A binder at this site on an acyl-CoA thioesterase from Alphaproteobacteria faces a problem of fit: helical surface mixing very small side chains with greasy ones lies beside a strand and loops, so nonpolar groups must be covered without stranding polar ones. The binder is a nanobody, and both chains are numbered sequentially, without an antibody scheme.

Target sequence: MQDVAADRQTDRADVTERADLVLPGQANHYGTLFAGQALSLMASAAFTAASRHARHDMVLTGVDTLRLDAPVPVGSLFVTQARLQRRGRSSVTIAVTGICENPRSGHRTQVAQGQFRLVAVDPDGRPQPITDRSSADENP

Starting nanobody: QVQLVESGGGLVQAGGSLRLSCAASGSISGVLLMGWYRQAPGKQRELVAAIFSNGATEYADSVKGRFTLSRDNAKNTVYLQMNSLKPEDTAVYYCNVIASGIYWGQGTQVTVSS

Modelled complex:
């Protein structure tokens, strides 16, 4: 009952992943996921990842390089993967990838991506520094 | 802070029209998408119509040709013109905005009687 600790979380930023089955009510008449639904799921993933990193309320300040490259058919999974890309004093950039996954075979194709910039804010909506428990991760 | 205020719902006879509006209070920037969802009792919330920052629109198949989404950027307002209403359009309609945050309105009831 020994864990292989090296495979868990030793060498990369946290990745927030969510999979959503694409249902007919979420799809256009071509049988593919509405782009607005895909964008909403990607934005939710970005807010989730940013909030878990910063442990503060977050405000989206911009989105760069947003691409919705390919359709996602009904019956597929739309998978979002969100990861911290950059961290500033009060801000983070979250890279979000949208993936079409065949639920039977598990085959995955990247179909969307975007970079979401968010800022940590206080209850009055003013920017505040991100403080986390790993603030001593500079040179010891 | 952004608050969404919906209006224009109500009771209407089948074949009639309603115009929903959703006004965003406060300063909003970076709008990616504005739109409308609806939820009938016992059903999942479904997309009705959305307009993207570049002006592109999407409509649910059940409303295409009957509903028209438009936007007034000067008033931070999105409108849903609903024509040829049917009893199956009966639902609570929710405004949604993706911008500095993900915002939802409180909902406005639309009831279409036969």
């Amino acid at each position: 009952m020994q864990d292989v600790a090296a495979d868990r979380q030793t060498d990369r930023a946290d990745v927030t992943e969510r999979a959503d089955l694409v249902l007919p009510g979420q799809a256009n008449h071509y049988g593919t996921l509405f782009a607005g639904q895909a964008l909403s799921l990607m934005a939710s993933a970005a807010f989730t990842a940013a909030s878990r990193h910063a442990r503060h309320d977050m405000v989206l300040t911009g989105v760069d390089t947003l691409r919705l490259d390919a359709p996602v058919p009904v019956g597929s999974l739309f998978v979002t993967q969100a990861r911290l890309q950059r961290r500033g004093r009060s801000s983070v950039t979250i890279a979000v990838t949208g993936i079409c996954e065949n639920p039977r075979s598990g085959h995955r194709t990247q179909v969307a991506q975007g970079q979401f910039r968010l800022v940590a804010v206080d209850p009055d909506g003013r920017p505040q520094p991100i403080t986390d428990r790993s603030s001593a991760d500079e040179n010891p | 802070q952004v608050q969404l205020v919906e209006s224009g719902g109500g009771l209407v006879q089948a074949g009639g029209s309603l115009r929903l509006s959703c006004a965003a209070s406060g300063s909003i920037s970076g709008v990616l998408l504005m739109g409308w969802y609806r939820q009938a009792p016992g059903k999942q919330r479904e997309l009705v119509a959305a307009i993207f920052s570049n002006g592109a629109t999407e409509y649910a198949d059940s409303v295409k040709g009957r509903f028209t989404l438009s936007r007034d950027n000067a008033k931070n307002t999105v409108y849903l013109q609903m024509n040829s209403l049917k009893p199956e359009d009966t639902a609570v309609y929710y405004c949604n905005v993706i911008a500095s945050g993900i915002y939802w309105g409180q909902g406005t009831q639309v009831t279409v009687s036969s």

All structures and binding outcomes here are computed, not measured. Each step mutates the nanobody and is compared with the baseline, the best design so far.

Problem 1. What does p.Val31Ile in CDR1 do?

Solution. The variant is predicted to bind more weakly. Neither side chain keeps contact with the target. Framework Asp61 loses a hydrogen bond to target His29, but the contacts do not explain why. The baseline stands.

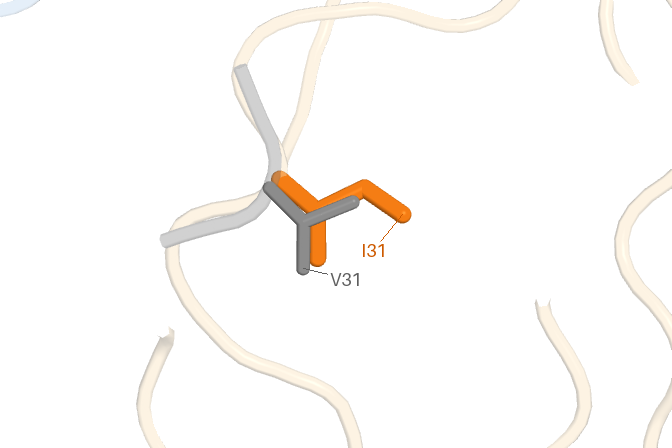
The p.Val31Ile site, with no target residue near enough to draw; close-ups show old side chains gray, new ones orange and target residues blue. Each close-up shows one of several predicted models, with close polar atoms joined by dashes; only those that persist from model to model count as bonds in the text.

Problem 2. What follows from combining p.Phe52Tyr and p.Tyr59Phe in CDR2 with p.Ser100Thr and p.Ile102Leu in CDR3?

Solution. Predicted binding is far weaker, and no reliable complex emerges. In the baseline, Phe52 covers target Ala35, Gly36 and Leu39, Tyr59 grazes Phe34, Ser100 bonds to the Leu60 backbone, and Ile102 rests against Ala43, Ser44 and Phe47. The set is dropped, with no single mutation identifiable as the cause.

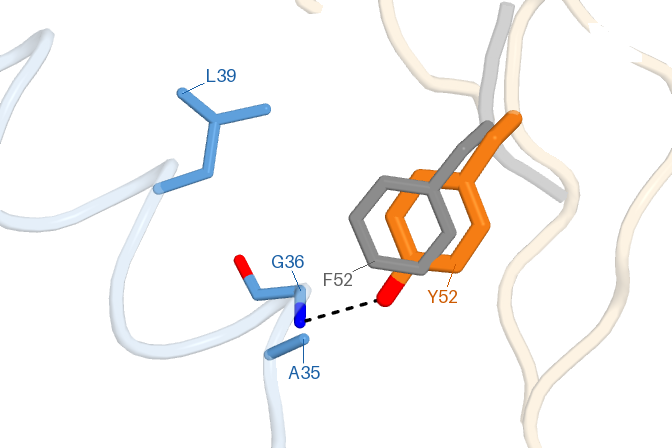
The p.Phe52Tyr site with target Ala35, Gly36 and Leu39.

Problem 3. How does p.Ala99Tyr in CDR3 fare?

Solution. It is predicted to bind much more weakly. Ala99 only brushes target Leu60, and with tyrosine the nanobody cannot be placed reliably. A large ring may not fit this part of the loop, so alanine stays.

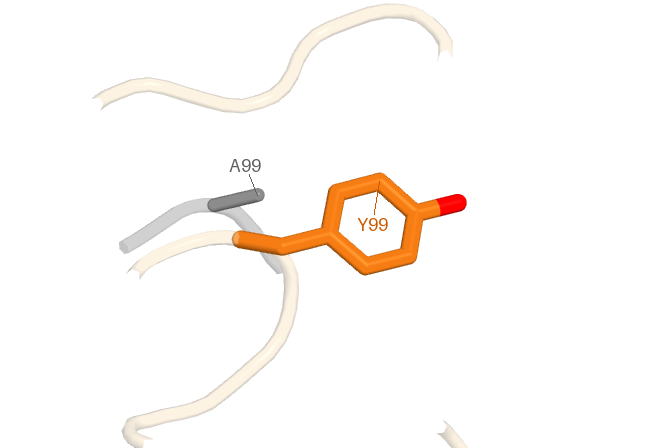
The p.Ala99Tyr site, with no target residue near enough to draw.

Problem 4. What is the effect of p.Leu32Trp in CDR1?

Solution. Much weaker binding is predicted. Leu32 lies against Val63 on the target strand, whereas tryptophan yields no credible arrangement. Its fused rings may be the wrong size or shape. Leucine is retained.

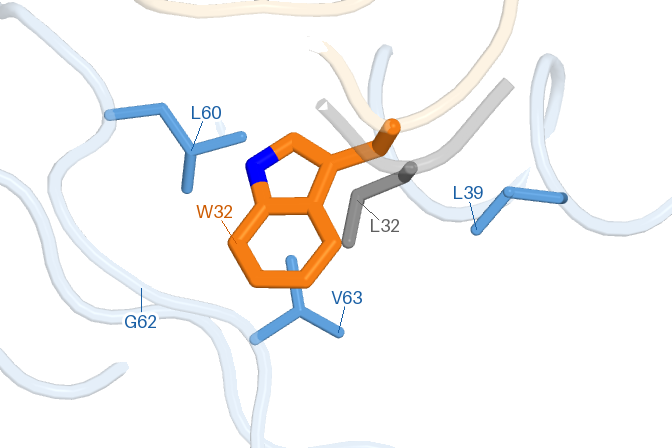
The p.Leu32Trp site with target Leu39, Leu60, Gly62 and Val63.

Problem 5. What happens with p.Ile98Phe in CDR3?

Solution. The nanobody is predicted to bind far more weakly. Ile98 sits against helical Ser40 of the target, where a rigid ring may lack room, although the modelled complex is too uncertain to show this. The mutation is discarded.

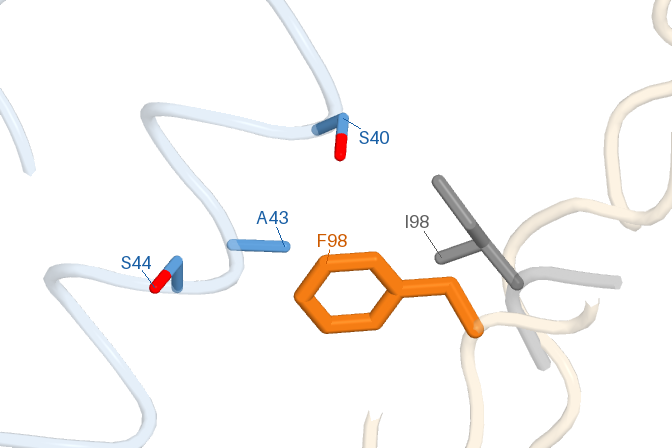
The p.Ile98Phe site with target Ser40, Ala43 and Ser44.

Problem 6. How does p.Asn96His in CDR3 compare?

Solution. This design is predicted to bind more tightly. Asn96 has no lasting target contact, while His96 hydrogen-bonds to target Ser40. The imidazole probably reaches a hydroxyl that the shorter amide misses. His96 enters the baseline.

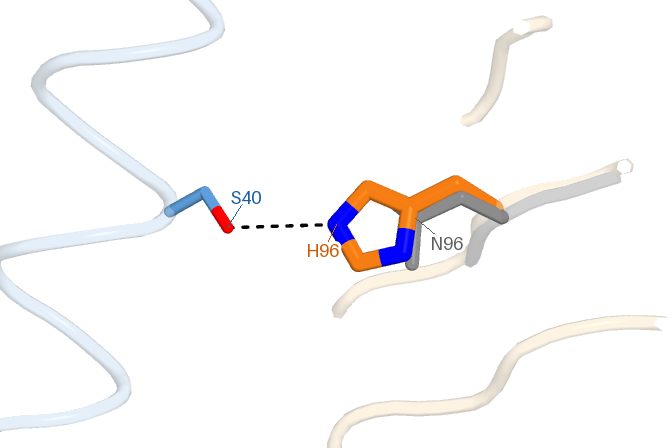
The p.Asn96His site with target Ser40.

Problem 7. What comes of p.Phe52Leu in CDR2 plus p.Ile98Leu, p.Ala99Ser and p.Ile102Phe in CDR3?

Solution. Predicted binding is about unchanged. Leu52 only skims target Ala35 and Gly36, residue 98 moves from Leu39 and Ser40 to Ala43, and Ser99 still grazes Leu60. Phe102 adds Ser40 to the helical patch that isoleucine covers. Meanwhile, binder Leu33 loses target Leu39, and His96 loses its hydrogen bond. Gains and losses may cancel, and the baseline stays.

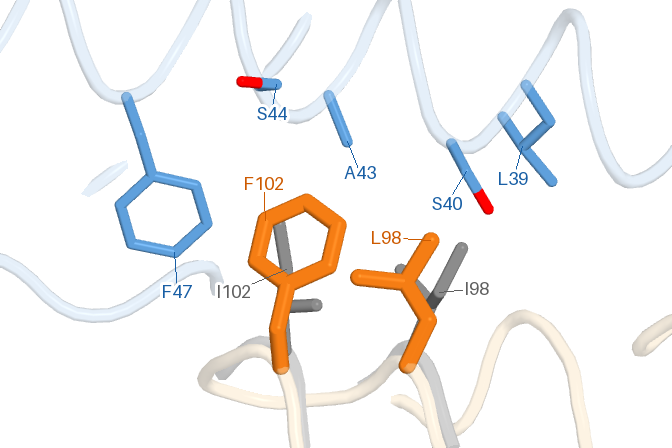
The p.Ile102Phe and p.Ile98Leu sites with target Leu39, Ser40, Ala43, Ser44 and Phe47.

Problem 8. What does p.Leu33Asn in CDR1 do?

Solution. The prediction is weaker binding. Leu33 covers target Gly36 and Leu39; asparagine keeps only Leu39, and the His96 bond to Ser40 disappears. An amide is probably a poor partner for this nonpolar patch. Leucine remains.

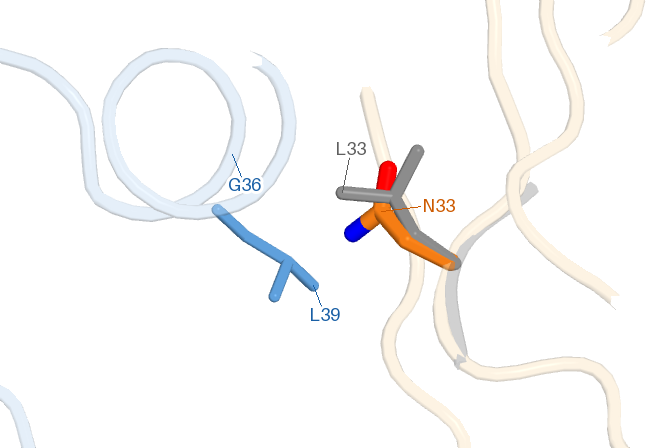
The p.Leu33Asn site with target Gly36 and Leu39.

Problem 9. How do p.Leu32Val, p.Phe52Leu, p.Glu58Asp and p.Ser100Phe, spread across the CDRs, fare together?

Solution. They give far weaker predicted binding, without a dependable complex. Baseline Glu58 lies against target Phe34 and Ala35 and hydrogen-bonds to the backbone of Ala35 and Gly36, which shorter aspartate might not reach. However, the side chains touching Leu60 and Val63 (Leu32) and the helix (Phe52) also shrink, while Ser100 gives way to a ring. The cause stays unresolved, and none is kept.

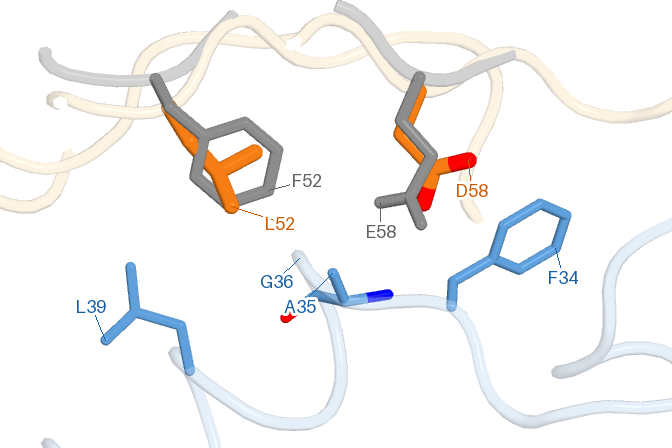
The p.Glu58Asp and p.Phe52Leu sites, laid onto the earlier design's pose, with target Phe34, Ala35, Gly36 and Leu39.

Problem 10. What is the effect of p.Ala99Gly in CDR3?

Solution. The variant is predicted to bind about as tightly as before. Glycine brushes target Leu60, as alanine does, and also Phe47. The methyl group apparently contributes little, and the baseline keeps alanine.

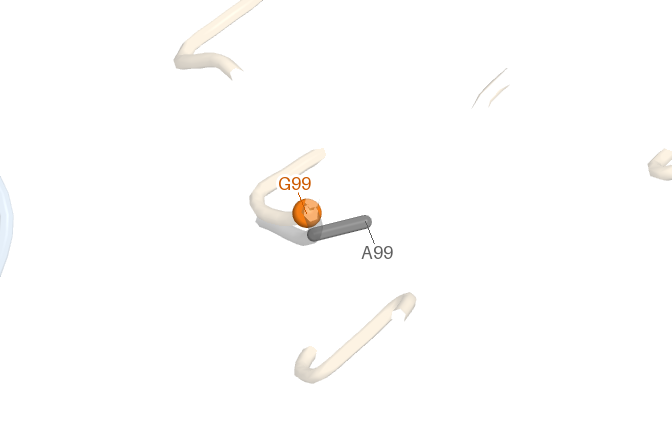
The p.Ala99Gly site, with no target residue near enough to draw.

Problem 11. What follows from p.Leu33Tyr in CDR1?

Solution. Predicted binding is much weaker. Tyrosine still meets target Gly36 and Leu39, and framework Tyr37 gains contact with target Gln37. These contacts do not explain the drop, though the larger, partly polar side chain may fit poorly. It is set aside.

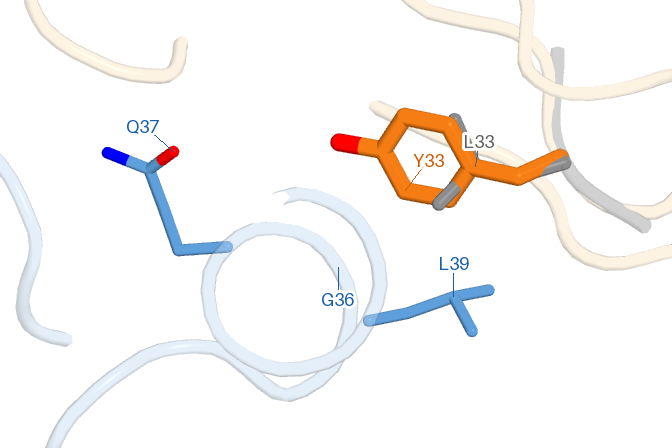
The p.Leu33Tyr site with target Gly36, Gln37 and Leu39.

Problem 12. How does p.Leu33Ala compare with the baseline?

Solution. It is predicted to bind more weakly. Alanine loses target Gly36 and scarcely reaches Leu39, although framework Leu47 now meets Gly36. A methyl group seems too small to fill leucine's space, so Leu33 stays.

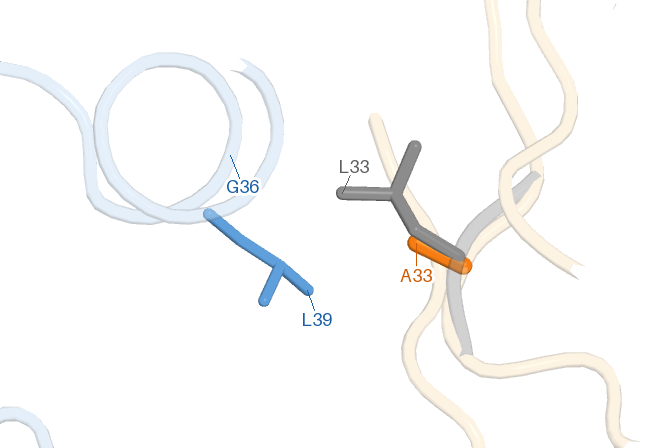
The p.Leu33Ala site with target Gly36 and Leu39.

Problem 13. What happens with p.Leu33Gln?

Solution. Far weaker binding is predicted, and no trustworthy complex replaces the one with Leu33 against target Gly36 and Leu39. Taken with the other substitutions, this suggests that the position needs both leucine's size and its nonpolar character. The baseline is unchanged.

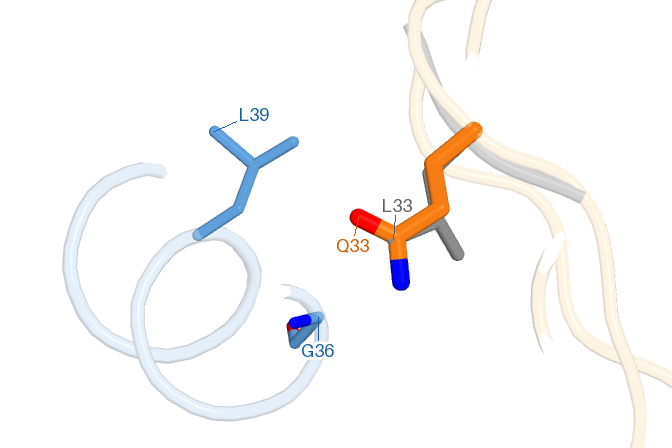
The p.Leu33Gln site, laid onto the earlier design's pose, with target Gly36 and Leu39.

Problem 14. What does p.Ser100Asn in CDR3 do?

Solution. The nanobody is predicted to bind more tightly. Both residues make the same backbone-to-backbone hydrogen bond with target Leu60, so the contacts leave the gain unexplained. Asparagine may favor the loop shape that presents this bond. Asn100 joins the baseline.

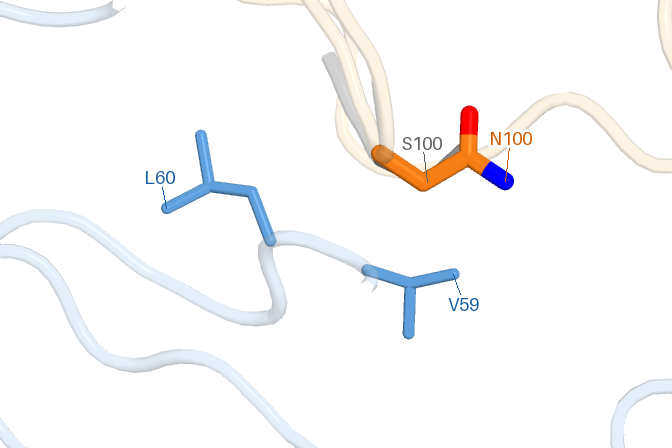
The p.Ser100Asn site with target Val59 and Leu60.

Problem 15. How does p.Phe52Tyr in CDR2 fare alone?

Solution. Weaker binding is predicted. The ring still covers target Ala35, Gly36 and Leu39, and tyrosine adds a hydrogen bond to the Gly36 backbone. Stripping water from the hydroxyl may cost more than that bond returns. Phe52 is retained.

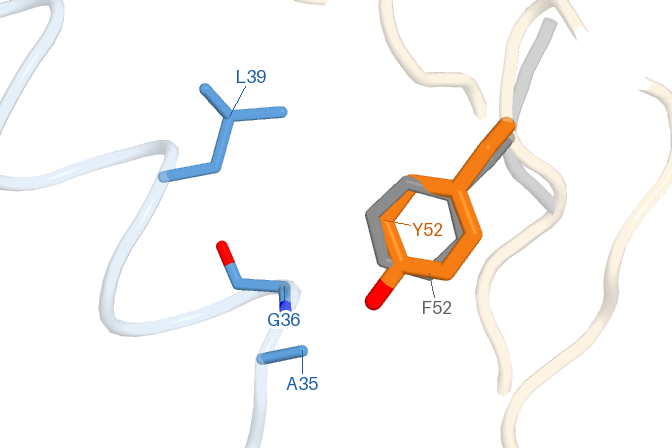
The p.Phe52Tyr site with target Ala35, Gly36 and Leu39.

Problem 16. What comes of p.Leu32Tyr and p.Met34Ala in CDR1 with p.Ser53Arg and p.Ala56Gly in CDR2?

Solution. The combination is predicted to bind more tightly. Where baseline Leu32 touches target Val63, Tyr32 spans Leu60, Gly62 and Val63 and hydrogen-bonds to the Val63 backbone. The other mutated positions have no persistent target contact before or after. Binder Ile98 gains target Ala43, while Leu33 loses Leu39. Tyr32 is a plausible contributor, but its effect is not isolated. All four mutations are carried forward.

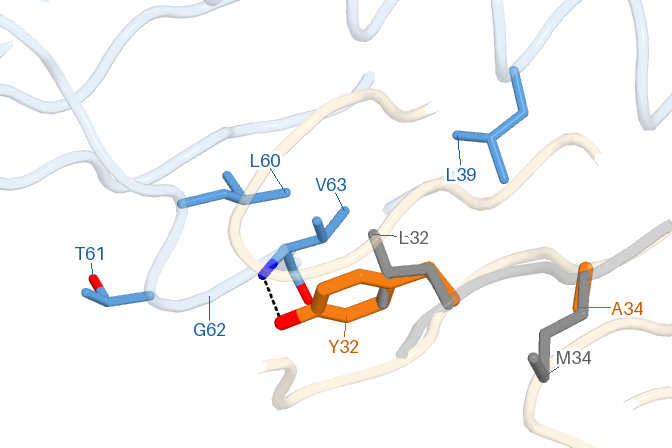
The p.Leu32Tyr and p.Met34Ala sites with target Leu39, Leu60, Thr61, Gly62 and Val63.

This design, carrying the mutations from steps 6, 14 and 16, is the best overall. Its interface is modelled with confidence, and it is predicted to bind far more tightly than the starting nanobody.

Final nanobody: QVQLVESGGGLVQAGGSLRLSCAASGSISGVYLAGWYRQAPGKQRELVAAIFRNGGTEYADSVKGRFTLSRDNAKNTVYLQMNSLKPEDTAVYYCHVIANGIYWGQGTQVTVSS

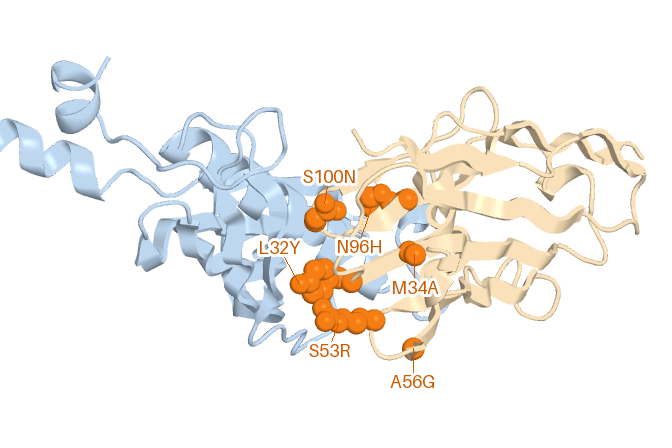
The whole final complex, with the target pale blue, the binder pale orange and side chains that differ from the start as orange spheres.

Against the target's helical surface, the predictions favor nonpolar side chains of matched size: Leu33 at Gly36, Phe52 over Ala35, Gly36 and Leu39, and Ile98 and Ile102 across Ser40, Ala43, Ser44 and Phe47. They favor polar groups with ready partners, such as binder His96 at target Ser40 and Glu58 at the Ala35 and Gly36 backbone. Along the target strand, they favor Asn100, bonded through its backbone to Leu60, and Tyr32 at Val63, tested only alongside other mutations. Framework Tyr37, Leu47 and Asp61 add hydrogen bonds to target Gln37, Gly25 and His29, respectively.

In the binder, the predictions argue against isoleucine at 31, tryptophan at 32, phenylalanine at 98, tyrosine at 52 or 99, and smaller, polar or aromatic replacements for Leu33. An extra hydrogen bond is favored only when the side chain making it also suits its surroundings.